The target is a DUF4303 domain-containing protein from Leptospira.

Target sequence: MFDVQKLANFALSEIEKFSKEHPNETFYTFAIDSSLLCMNSIEHFEKSLKEFASKSPRYYDSPDQIRKLRESPKAWAYNGFVCFRSLNVPNGSDSGPFDENLYKEHCDLDREAQEKSAYAIAMDQVLEILRQKDAFRVLKKISDFRILSAIHPS

Starting minibinder sequence: MDKEKIEKLVKKIEKLMEKIEKEMAKKDDDSIFEFPNIAEKLERILEDKSMSESKKIILLEELYRSLKRLLKEIKKE

Predicted complex (target, then binder):
């Protein structure tokens, strides 16, 4: 079982810390990707776009491809600035707040079933708590700052 | 040791990238769009000297899972 409140409290604390550590960057997005908390700034997106385009020009030559890069957490500078798995205690039971067994079950499901997994439900609950507590209020961000779904619906 | 685990993960990731490249050569698929970003991430993780070995392991495990999902999606078509 996921301890949603403990995960949300951890995320709130780490987002506040991260915001204070990056006062001169303007952020546009946040996502939970697997066990990772992820953000990206406009400044880093522009830097990454230059770097990726120079190495792989065929993939970044249209607005649609650029937009897909902009919304892909795995390409972000702050992919995994913290991780939920760091809260787990290594022992013979998965009694930590991030349930490794339920996460592994989620990973083994097809996409349609993943939307209904215990992991998906728990991450949606974490995101809702973050929204209710205004977790990003101290973060310098664009007006259209987006919190992405934890699950790729695709 | 953490270094040994990192080496094993990297080998698994590299083998998986080879499989994905072979499958992409058979098809013109939108999932090809994400592959260069994922490959670049492997280099960034390995070259980041400020990152602890335990954090590298977590990120490599997530990268491996992303590549497995990508391969599964390519094969469905």
């Amino acid at each position: 079982m996921f301890d949603v409140q403990k995960l949300a409290n951890f995320a709130l604390s780490e987002i506040e810390k991260f915001s204070k550590e990056h006062p001169n960057e303007t952020f546009y997005t946040f996502a939970i990707d697997s066990s990772l908390l992820c953000m990206n700034s406009i400044e880093h997106f522009e830097k990454s776009l230059k770097e990726f385009a120079s190495k792989s020009p065929r993939y970044y030559d249209s607005p649609d491809q650029i937009r897909k890069l902009r919304e892909s957490p795995k390409a972000w500078a702050y992919n995994g600035f913290v991780c939920f798995r760091s809260l787990n205690v290594p022992n013979g039971s998965d009694s930590g707040p991030f349930d490794e067994n339920l996460y592994k079950e989620h990973c083994d499901l097809d996409r349609e079933a993943q939307e209904k997994s215990a992991y998906a439900i728990a991450m949606d609950q974490v995101l809702e708590i973050l929204r209710q507590k205004d977790a990003f209020r101290v973060l310098k961000k664009i007006s259209d700052f987006r919190i992405l779904s934890a699950i790729h619906p695709s | 040791m953490d270094k040994e685990k990192i080496e094993k993960l990297v080998k698994k990731i590299e083998k998986l990238m080879e499989k994905i490249e072979k499958e992409m050569a058979k098809k013109d698929d939108d999932s090809i769009f994400e592959f260069p970003n994922i490959a670049e991430k492997l280099e960034r993780i390995l070259e980041d000297k400020s990152m602890s070995e335990s954090k590298k392991i977590i990120l490599l495990e997530e990268l491996y899972r992303s590549l497995k999902r990508l391969l599964k999606e390519i094969k469905k078509e």

Every structure and outcome here is a computed prediction, with no binding measurement behind it.

Q: The starting binder is the first baseline, and it cannot be placed reliably on the target, so none of its contacts are known. What does K41E + K72Y do, replacing lysines in its second and third helices?

A: The variant comes out behind in the prediction. Its placement is also uncertain, so contacts cannot explain why.

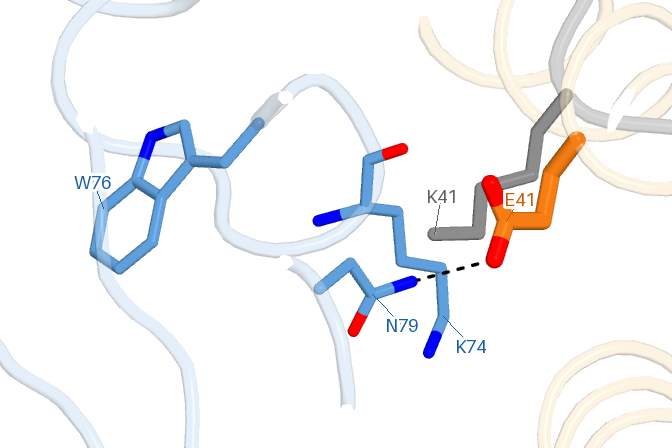
K41E near target Lys74, Trp76 and Asn79, with the old side chain gray, the new one orange and target residues blue. Dashes in these pictures mark polar contacts in a single prediction; the text counts only contacts that most of the models share.

Q: Binder Leu59, in the third helix, likewise has no known partner. How does the charged replacement L59R fare?

A: The calculation disfavors it. There is still no dependable binding mode from which to read a cause.

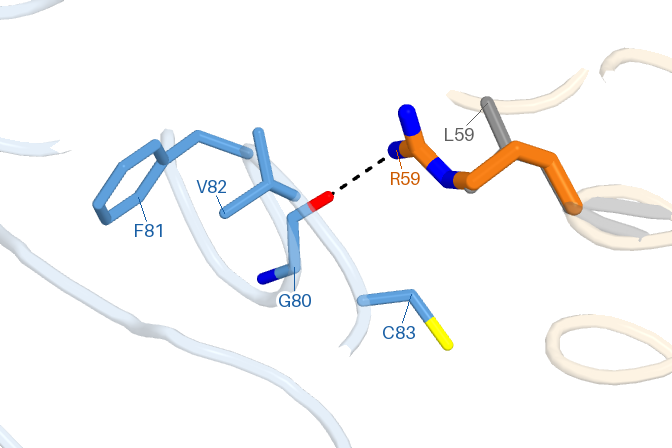
L59R near target Gly80, Phe81, Val82 and Cys83, with the old binder laid onto the new pose.

Q: E62R + R65V reverses one charge on the binder's third helix and removes another, again with no contacts to go on. What happens?

A: This pair falls behind in the prediction. The complex remains unresolved, and neither mutation can be singled out.

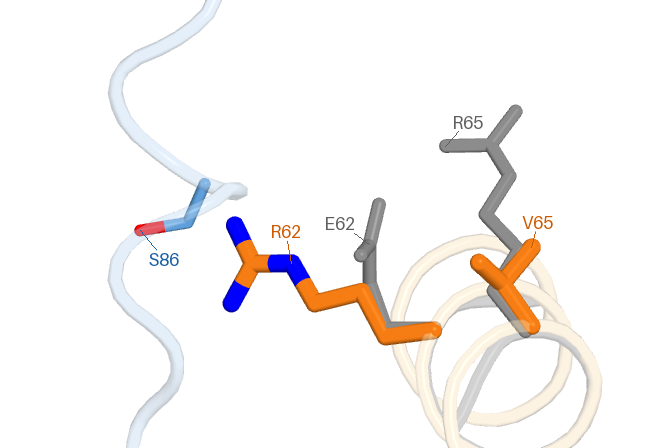
E62R + R65V near target Ser86, with the old binder laid onto the new pose.

Q: N37F swaps a small polar residue with no established partner for an aromatic ring on the binder's second helix. What is the result?

A: It comes out ahead in the prediction and becomes the baseline. The binder now settles into a definite position, with its Phe37 against target Phe52, Tyr60, Leu69 and Ala75. These form a largely hydrophobic patch, and covering it with a ring probably anchors the complex.

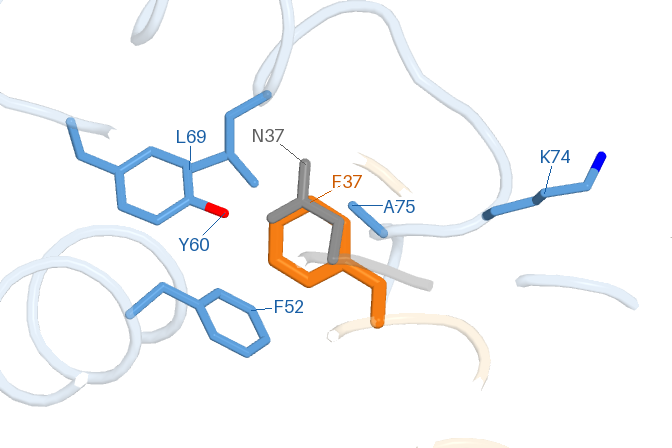
N37F with target Phe52, Tyr60, Leu69, Lys74 and Ala75.

Q: Binder Glu62 hydrogen-bonds to Ser34 and Ser35 in a target loop, rests on target Leu36 and forms a salt bridge with target Arg85. Can E62M stand in for it?

A: The calculation strongly disfavors it, and the binder loses its defined position. Methionine has similar reach but no carboxylate, so the likely cost is the loss of those polar bonds.

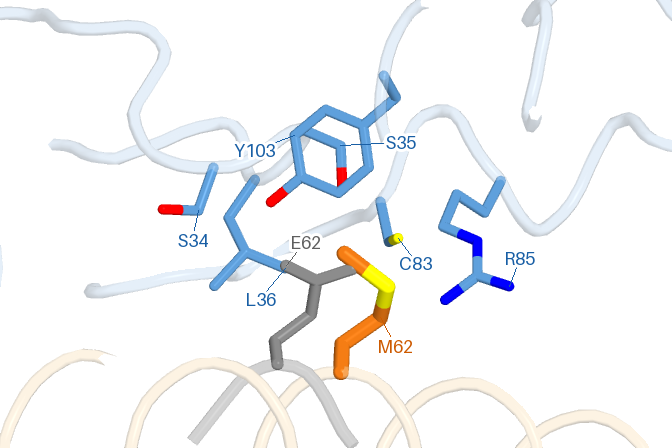
E62M with target Ser34, Ser35, Leu36, Cys83, Arg85 and Tyr103.

Q: Binder Phe37 lies against target Phe52, Tyr60, Leu69 and Ala75. What follows from F37D?

A: The variant comes out behind in the prediction and cannot be placed with confidence. Like the original asparagine, aspartate is short and polar, and presumably covers this greasy patch poorly.

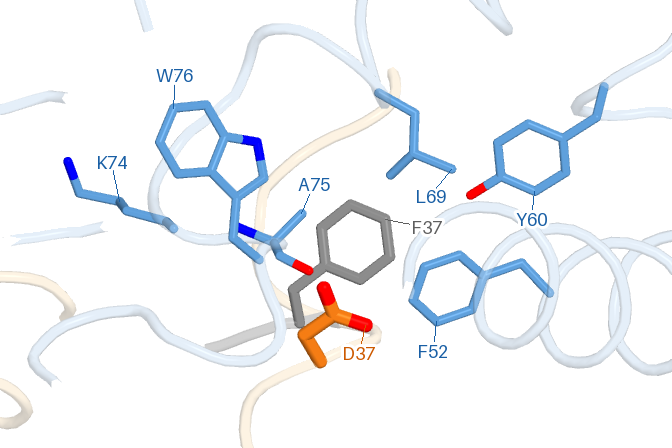
F37D with target Phe52, Tyr60, Leu69, Lys74, Ala75 and Trp76.

Q: Binder Leu59 just grazes target Leu36 and Gly80. Binder Arg65 pairs with target Glu100 and leans on Tyr103, but lies near the target's similarly charged Arg85. How does L59P + R65Q compare?

A: It lands far behind in the prediction, with no reliable binding mode. Proline may disrupt the third helix, and glutamine cannot keep the salt bridge, but their effects cannot be separated.

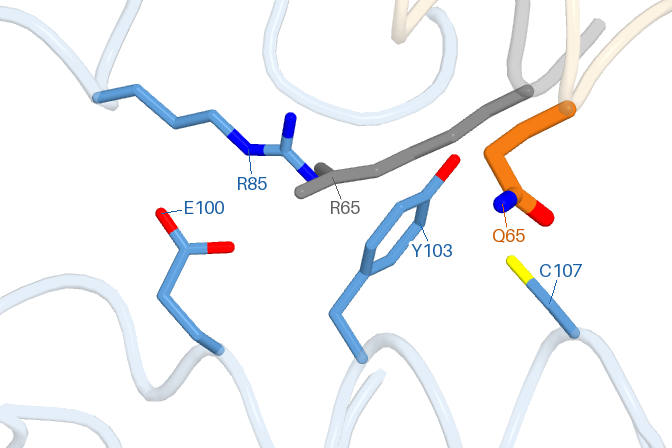
R65Q with target Arg85, Glu100, Tyr103 and Cys107.

Q: Binder Glu40 touches target Phe52 and forms a salt bridge with target Lys55, while binder Lys41 hydrogen-bonds to target Asn79, including its backbone. What does E40S + K41R change?

A: The prediction is about level, so the baseline stays. Binder Ser40 still touches target Phe52, and binder Arg41 keeps the backbone bond to target Asn79. The lost salt bridge seems to matter little, unless the arginine compensates for it.

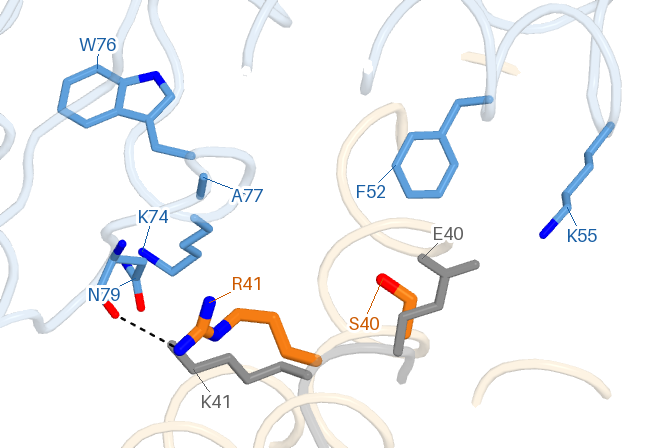
E40S + K41R with target Phe52, Lys55, Lys74, Trp76, Ala77 and Asn79.

Q: Binder Ile58, on the third helix, sits against target Cys83. What about I58Q?

A: The calculation disfavors it. Glutamine still reaches target Cys83, and binder Phe33 gains contact with target Tyr60, so no lost contact explains the result. A nonpolar side chain may simply suit the cysteine better.

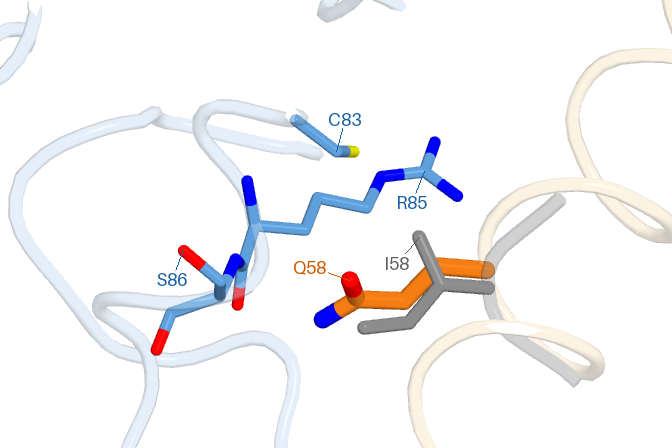
I58Q with target Cys83, Arg85 and Ser86.

Q: Binder Pro36, in the second helix, makes no lasting contact with the target. How does P36Q fare?

A: It is favored by the calculation and joins N37F in the baseline. Binder Gln36 hydrogen-bonds to target Ser56 and Tyr60. Binder Phe37 trades target Tyr60 for Ser72 and Lys74, while binder Phe33 picks up that tyrosine. The new bonds probably help, and removing proline may also steady the helix.

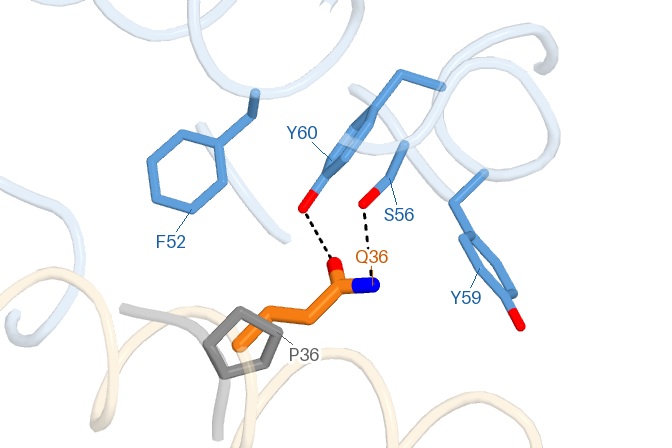
P36Q with target Phe52, Ser56, Tyr59 and Tyr60.

Q: Binder Glu62 bonds to target Ser34 and Ser35 and touches Leu36, and binder Ser66 hydrogen-bonds to target Lys74. What is the effect of E62L + S66E?

A: The variant comes out far behind in the prediction, and its placement becomes uncertain. Leucine, like methionine earlier, cannot replace the glutamate's hydrogen bonds. That could be enough to explain the loss, though S66E may contribute.

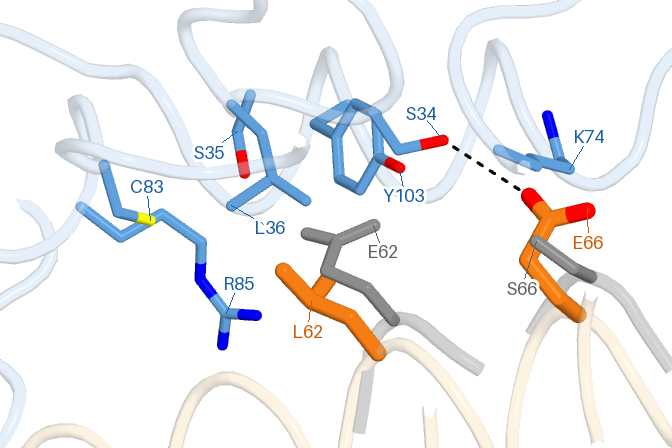
E62L + S66E with target Ser34, Ser35, Leu36, Lys74, Cys83, Arg85 and Tyr103.

Q: Binder Glu73, late in the third helix, only brushes target Arg111. Does shortening it with E73D matter?

A: The calculation finds little difference, and the mutation is not kept. Binder Asp73 forms a salt bridge with target Arg111, but binder Arg69 now lies near that same positive charge, which may cancel the benefit.

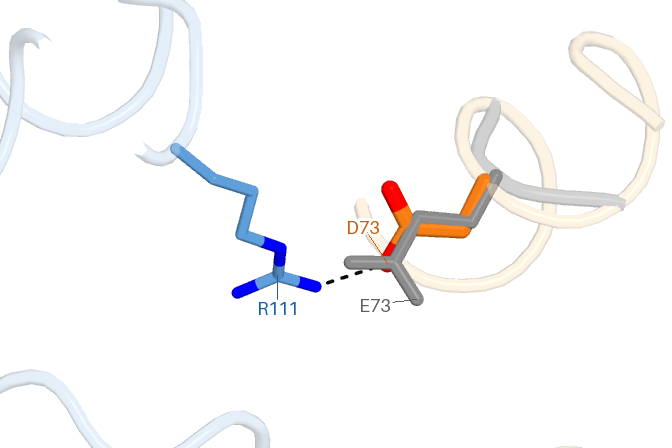
E73D with target Arg111.

Q: Binder Ile32 rests on target Tyr59, and binder Phe37 nestles among target Phe52, Lys68, Leu69, Ser72, Lys74 and Ala75. What happens with I32E + F37D?

A: This pair is heavily disfavored by the calculation, leaving no trustworthy pose. Both mutations put a charge where a hydrophobic group met the target. F37D already hurt alone, so the share due to I32E is unknown.

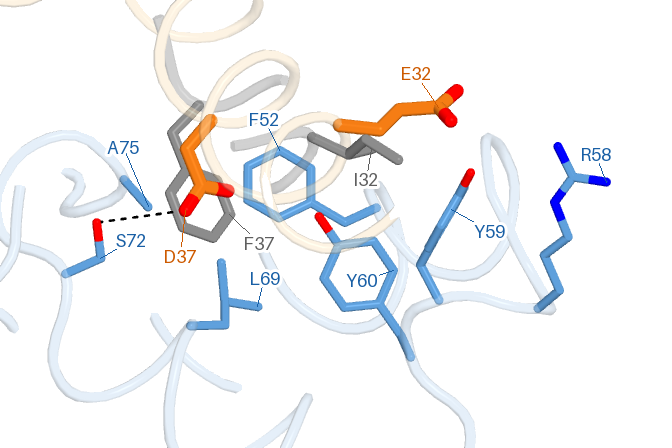
I32E + F37D with target Phe52, Arg58, Tyr59, Tyr60, Leu69, Ser72 and Ala75.

Q: In the present baseline, binder Leu59 lies against Leu36 on a target strand. How does L59R fare in this setting?

A: It falls far behind in the prediction, even though the arginine hydrogen-bonds to the backbone of target Asn79 and Gly80. The leucine-to-leucine contact goes, binder Phe33 leaves target Tyr59 and Gln65, and binder Gln36 loses its bond to target Tyr60. Binder Glu62 also ends up near the target's like-charged Glu100. The long, charged side chain probably pushes the whole binder out of register.

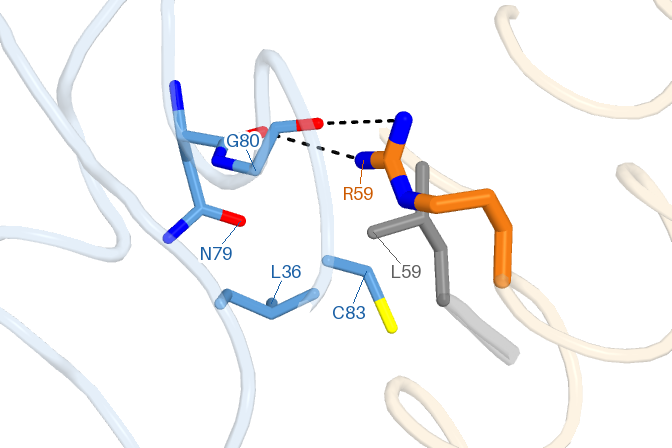
L59R with target Leu36, Asn79, Gly80 and Cys83.

Q: Binder Phe33 touches target Tyr59, Tyr60, Gln65 and Lys68. Binder Arg69 hydrogen-bonds to target Tyr103 but sits near the target's positive Lys74. What does F33E + R69L do?

A: It comes out ahead in the prediction, and both mutations enter the baseline. Binder Glu33 hydrogen-bonds to target Tyr59 and Gln65 and forms a salt bridge with Lys68, which binder Asp30 gives up. Binder Leu69 lies along target Arg111 and Gln114. Binder Arg65 reaches target Cys107 and binder Lys72 bonds to the backbone of target Asp108, though binder Ile32 loses target Tyr59 and binder Glu62 loses target Ser34. Better charge matching at both sites is a plausible reason, but neither mutation is tested alone.

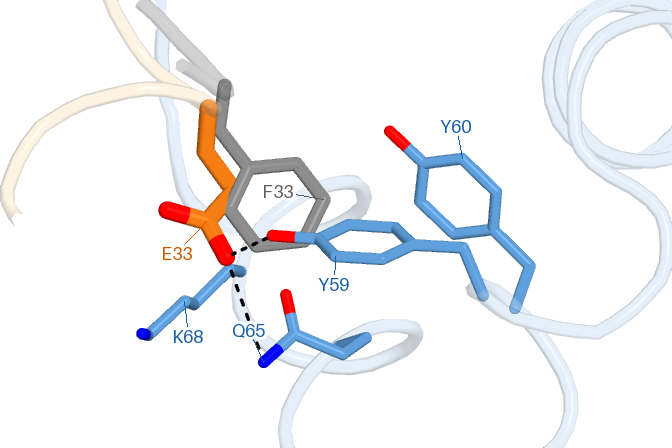
F33E with target Tyr59, Tyr60, Gln65 and Lys68.

Q: Binder Lys41 lies against Asn79 in a target loop and hydrogen-bonds to its backbone. What is the outcome of K41V?

A: The calculation disfavors it by a wide margin. Valine touches target Lys74 instead, and binder Glu33 and Gln36 lose some contacts. New interactions, from binder Arg44 to target Glu51 and from binder Lys55 to the target's Asn79 backbone, do not make up for this. Since arginine was tolerated, position 41 seems to need a long hydrogen-bond donor.

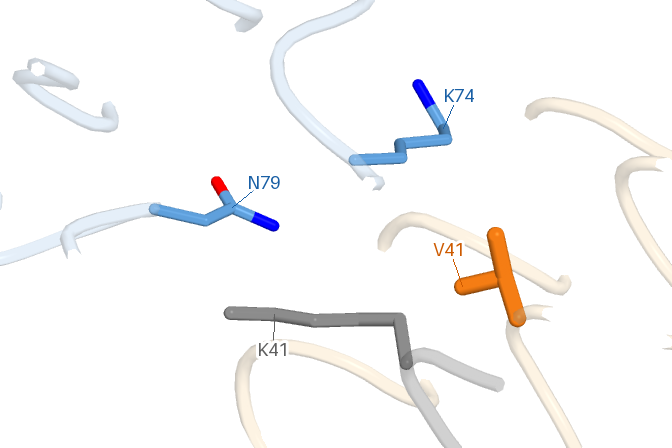
K41V with target Lys74 and Asn79.

Q: Binder Glu40 still touches target Phe52 and pairs with target Lys55. What does the hydrophobic swap E40I bring?

A: The prediction hardly moves, and the baseline stands. Isoleucine contacts both target residues without the salt bridge. Binder Ile32 and Arg44 gain contacts, while binder Gln36 loses target Phe52. As with serine here, the charge appears dispensable.

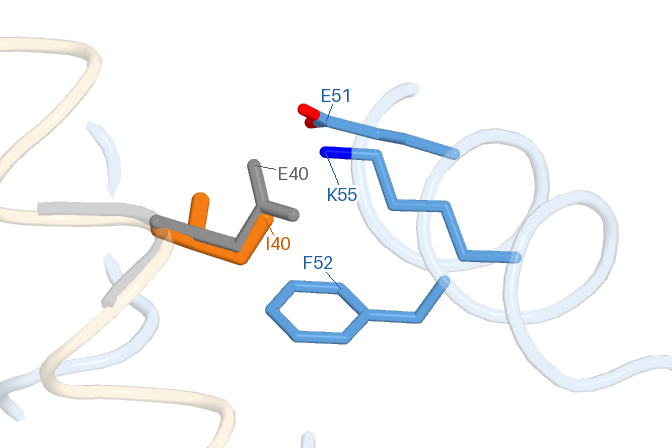
E40I with target Glu51, Phe52 and Lys55.

Q: Binder Asp29, in a loop, has no persistent target partner, and binder Glu73 rests against target Arg111. How does D29S + E73D compare?

A: The pair is favored by the calculation and becomes the baseline. Binder Ser29 stays clear of the target, Asp73 forms a salt bridge with target Arg111, and binder Glu33 and Phe37 both gain target Tyr60. E73D alone made little difference earlier, and its bridge may count for more now that leucine has replaced binder Arg69. An indirect effect of D29S is also possible, so neither gets sole credit.

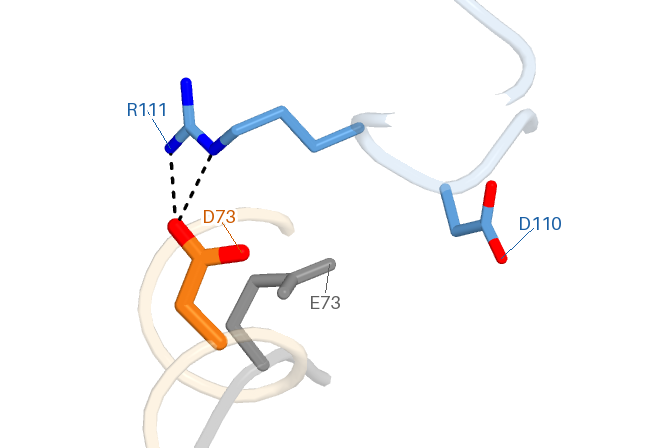
E73D with target Asp110 and Arg111.

Q: Binder Glu40 retains its contacts with target Phe52 and Lys55, while the binder's own Lys55 barely reaches target Gly80 and Phe81. What about E40I + K55M?

A: The variant roughly ties in the prediction and is not adopted. Binder Ile40 touches the same target pair, and binder Met55 meets target Val82. Binder Glu34, Arg44 and Lys76 gain contacts, while binder Glu33 loses target Tyr60. Extra hydrophobic contact at these two positions apparently adds little.

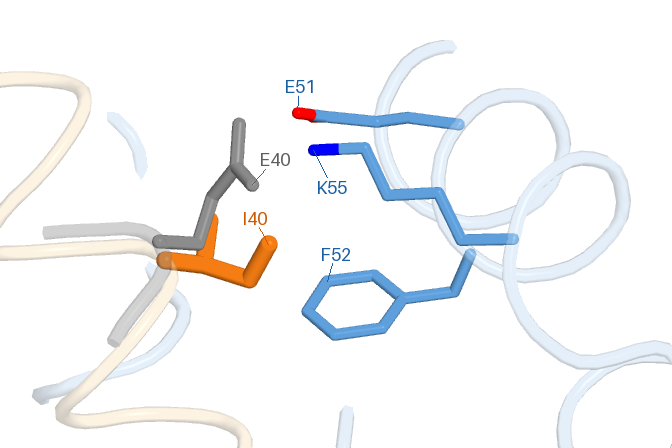
E40I with target Glu51, Phe52 and Lys55.

The best design overall carries D29S + F33E + P36Q + N37F + R69L + E73D. It comes out far ahead of the start in the prediction and has a confidently modelled interface.

Final sequence: MDKEKIEKLVKKIEKLMEKIEKEMAKKDSDSIEEFQFIAEKLERILEDKSMSESKKIILLEELYRSLKLLLKDIKKE

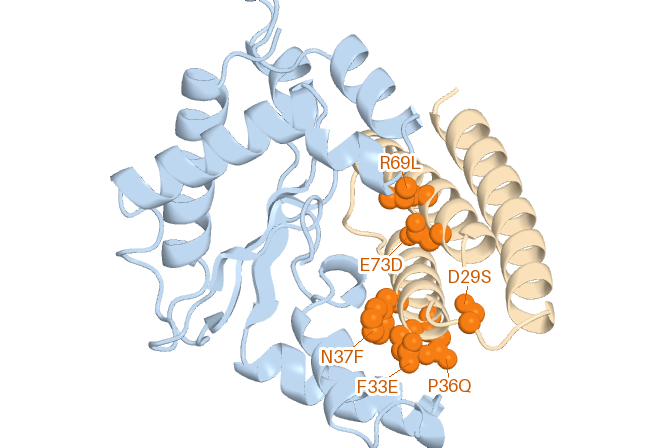
The whole final complex, with the target pale blue, the binder pale orange and side chains that differ from the start as orange spheres.

On the binder's second helix, the predictions favor an aromatic anchor at 37, covering target Phe52, Tyr60, Leu69 and Ala75. Around it they favor glutamine at 36 to hydrogen-bond with target Tyr60, and a long donor at 41 for the backbone of target Asn79. Position 40 accepts varied side chains.

On the third helix, they favor hydrophobic residues at 58 and 59, against target Cys83 and Leu36, and glutamate at 62, which in the final model engages target Ser35, Tyr103 and Arg85. Acids at binder positions 33 and 73, facing target Lys68 and Arg111, and leucine at 69 also belong to the favored design, though each helped only as part of a pair.

The predictions argue against a small polar residue at binder position 37, proline at 36, valine at 41, glutamine at 58, arginine at 59 and a hydrophobic replacement at 62. They also suggest that a new hydrogen bond or salt bridge is no gain if it displaces better contacts or brings like charges together.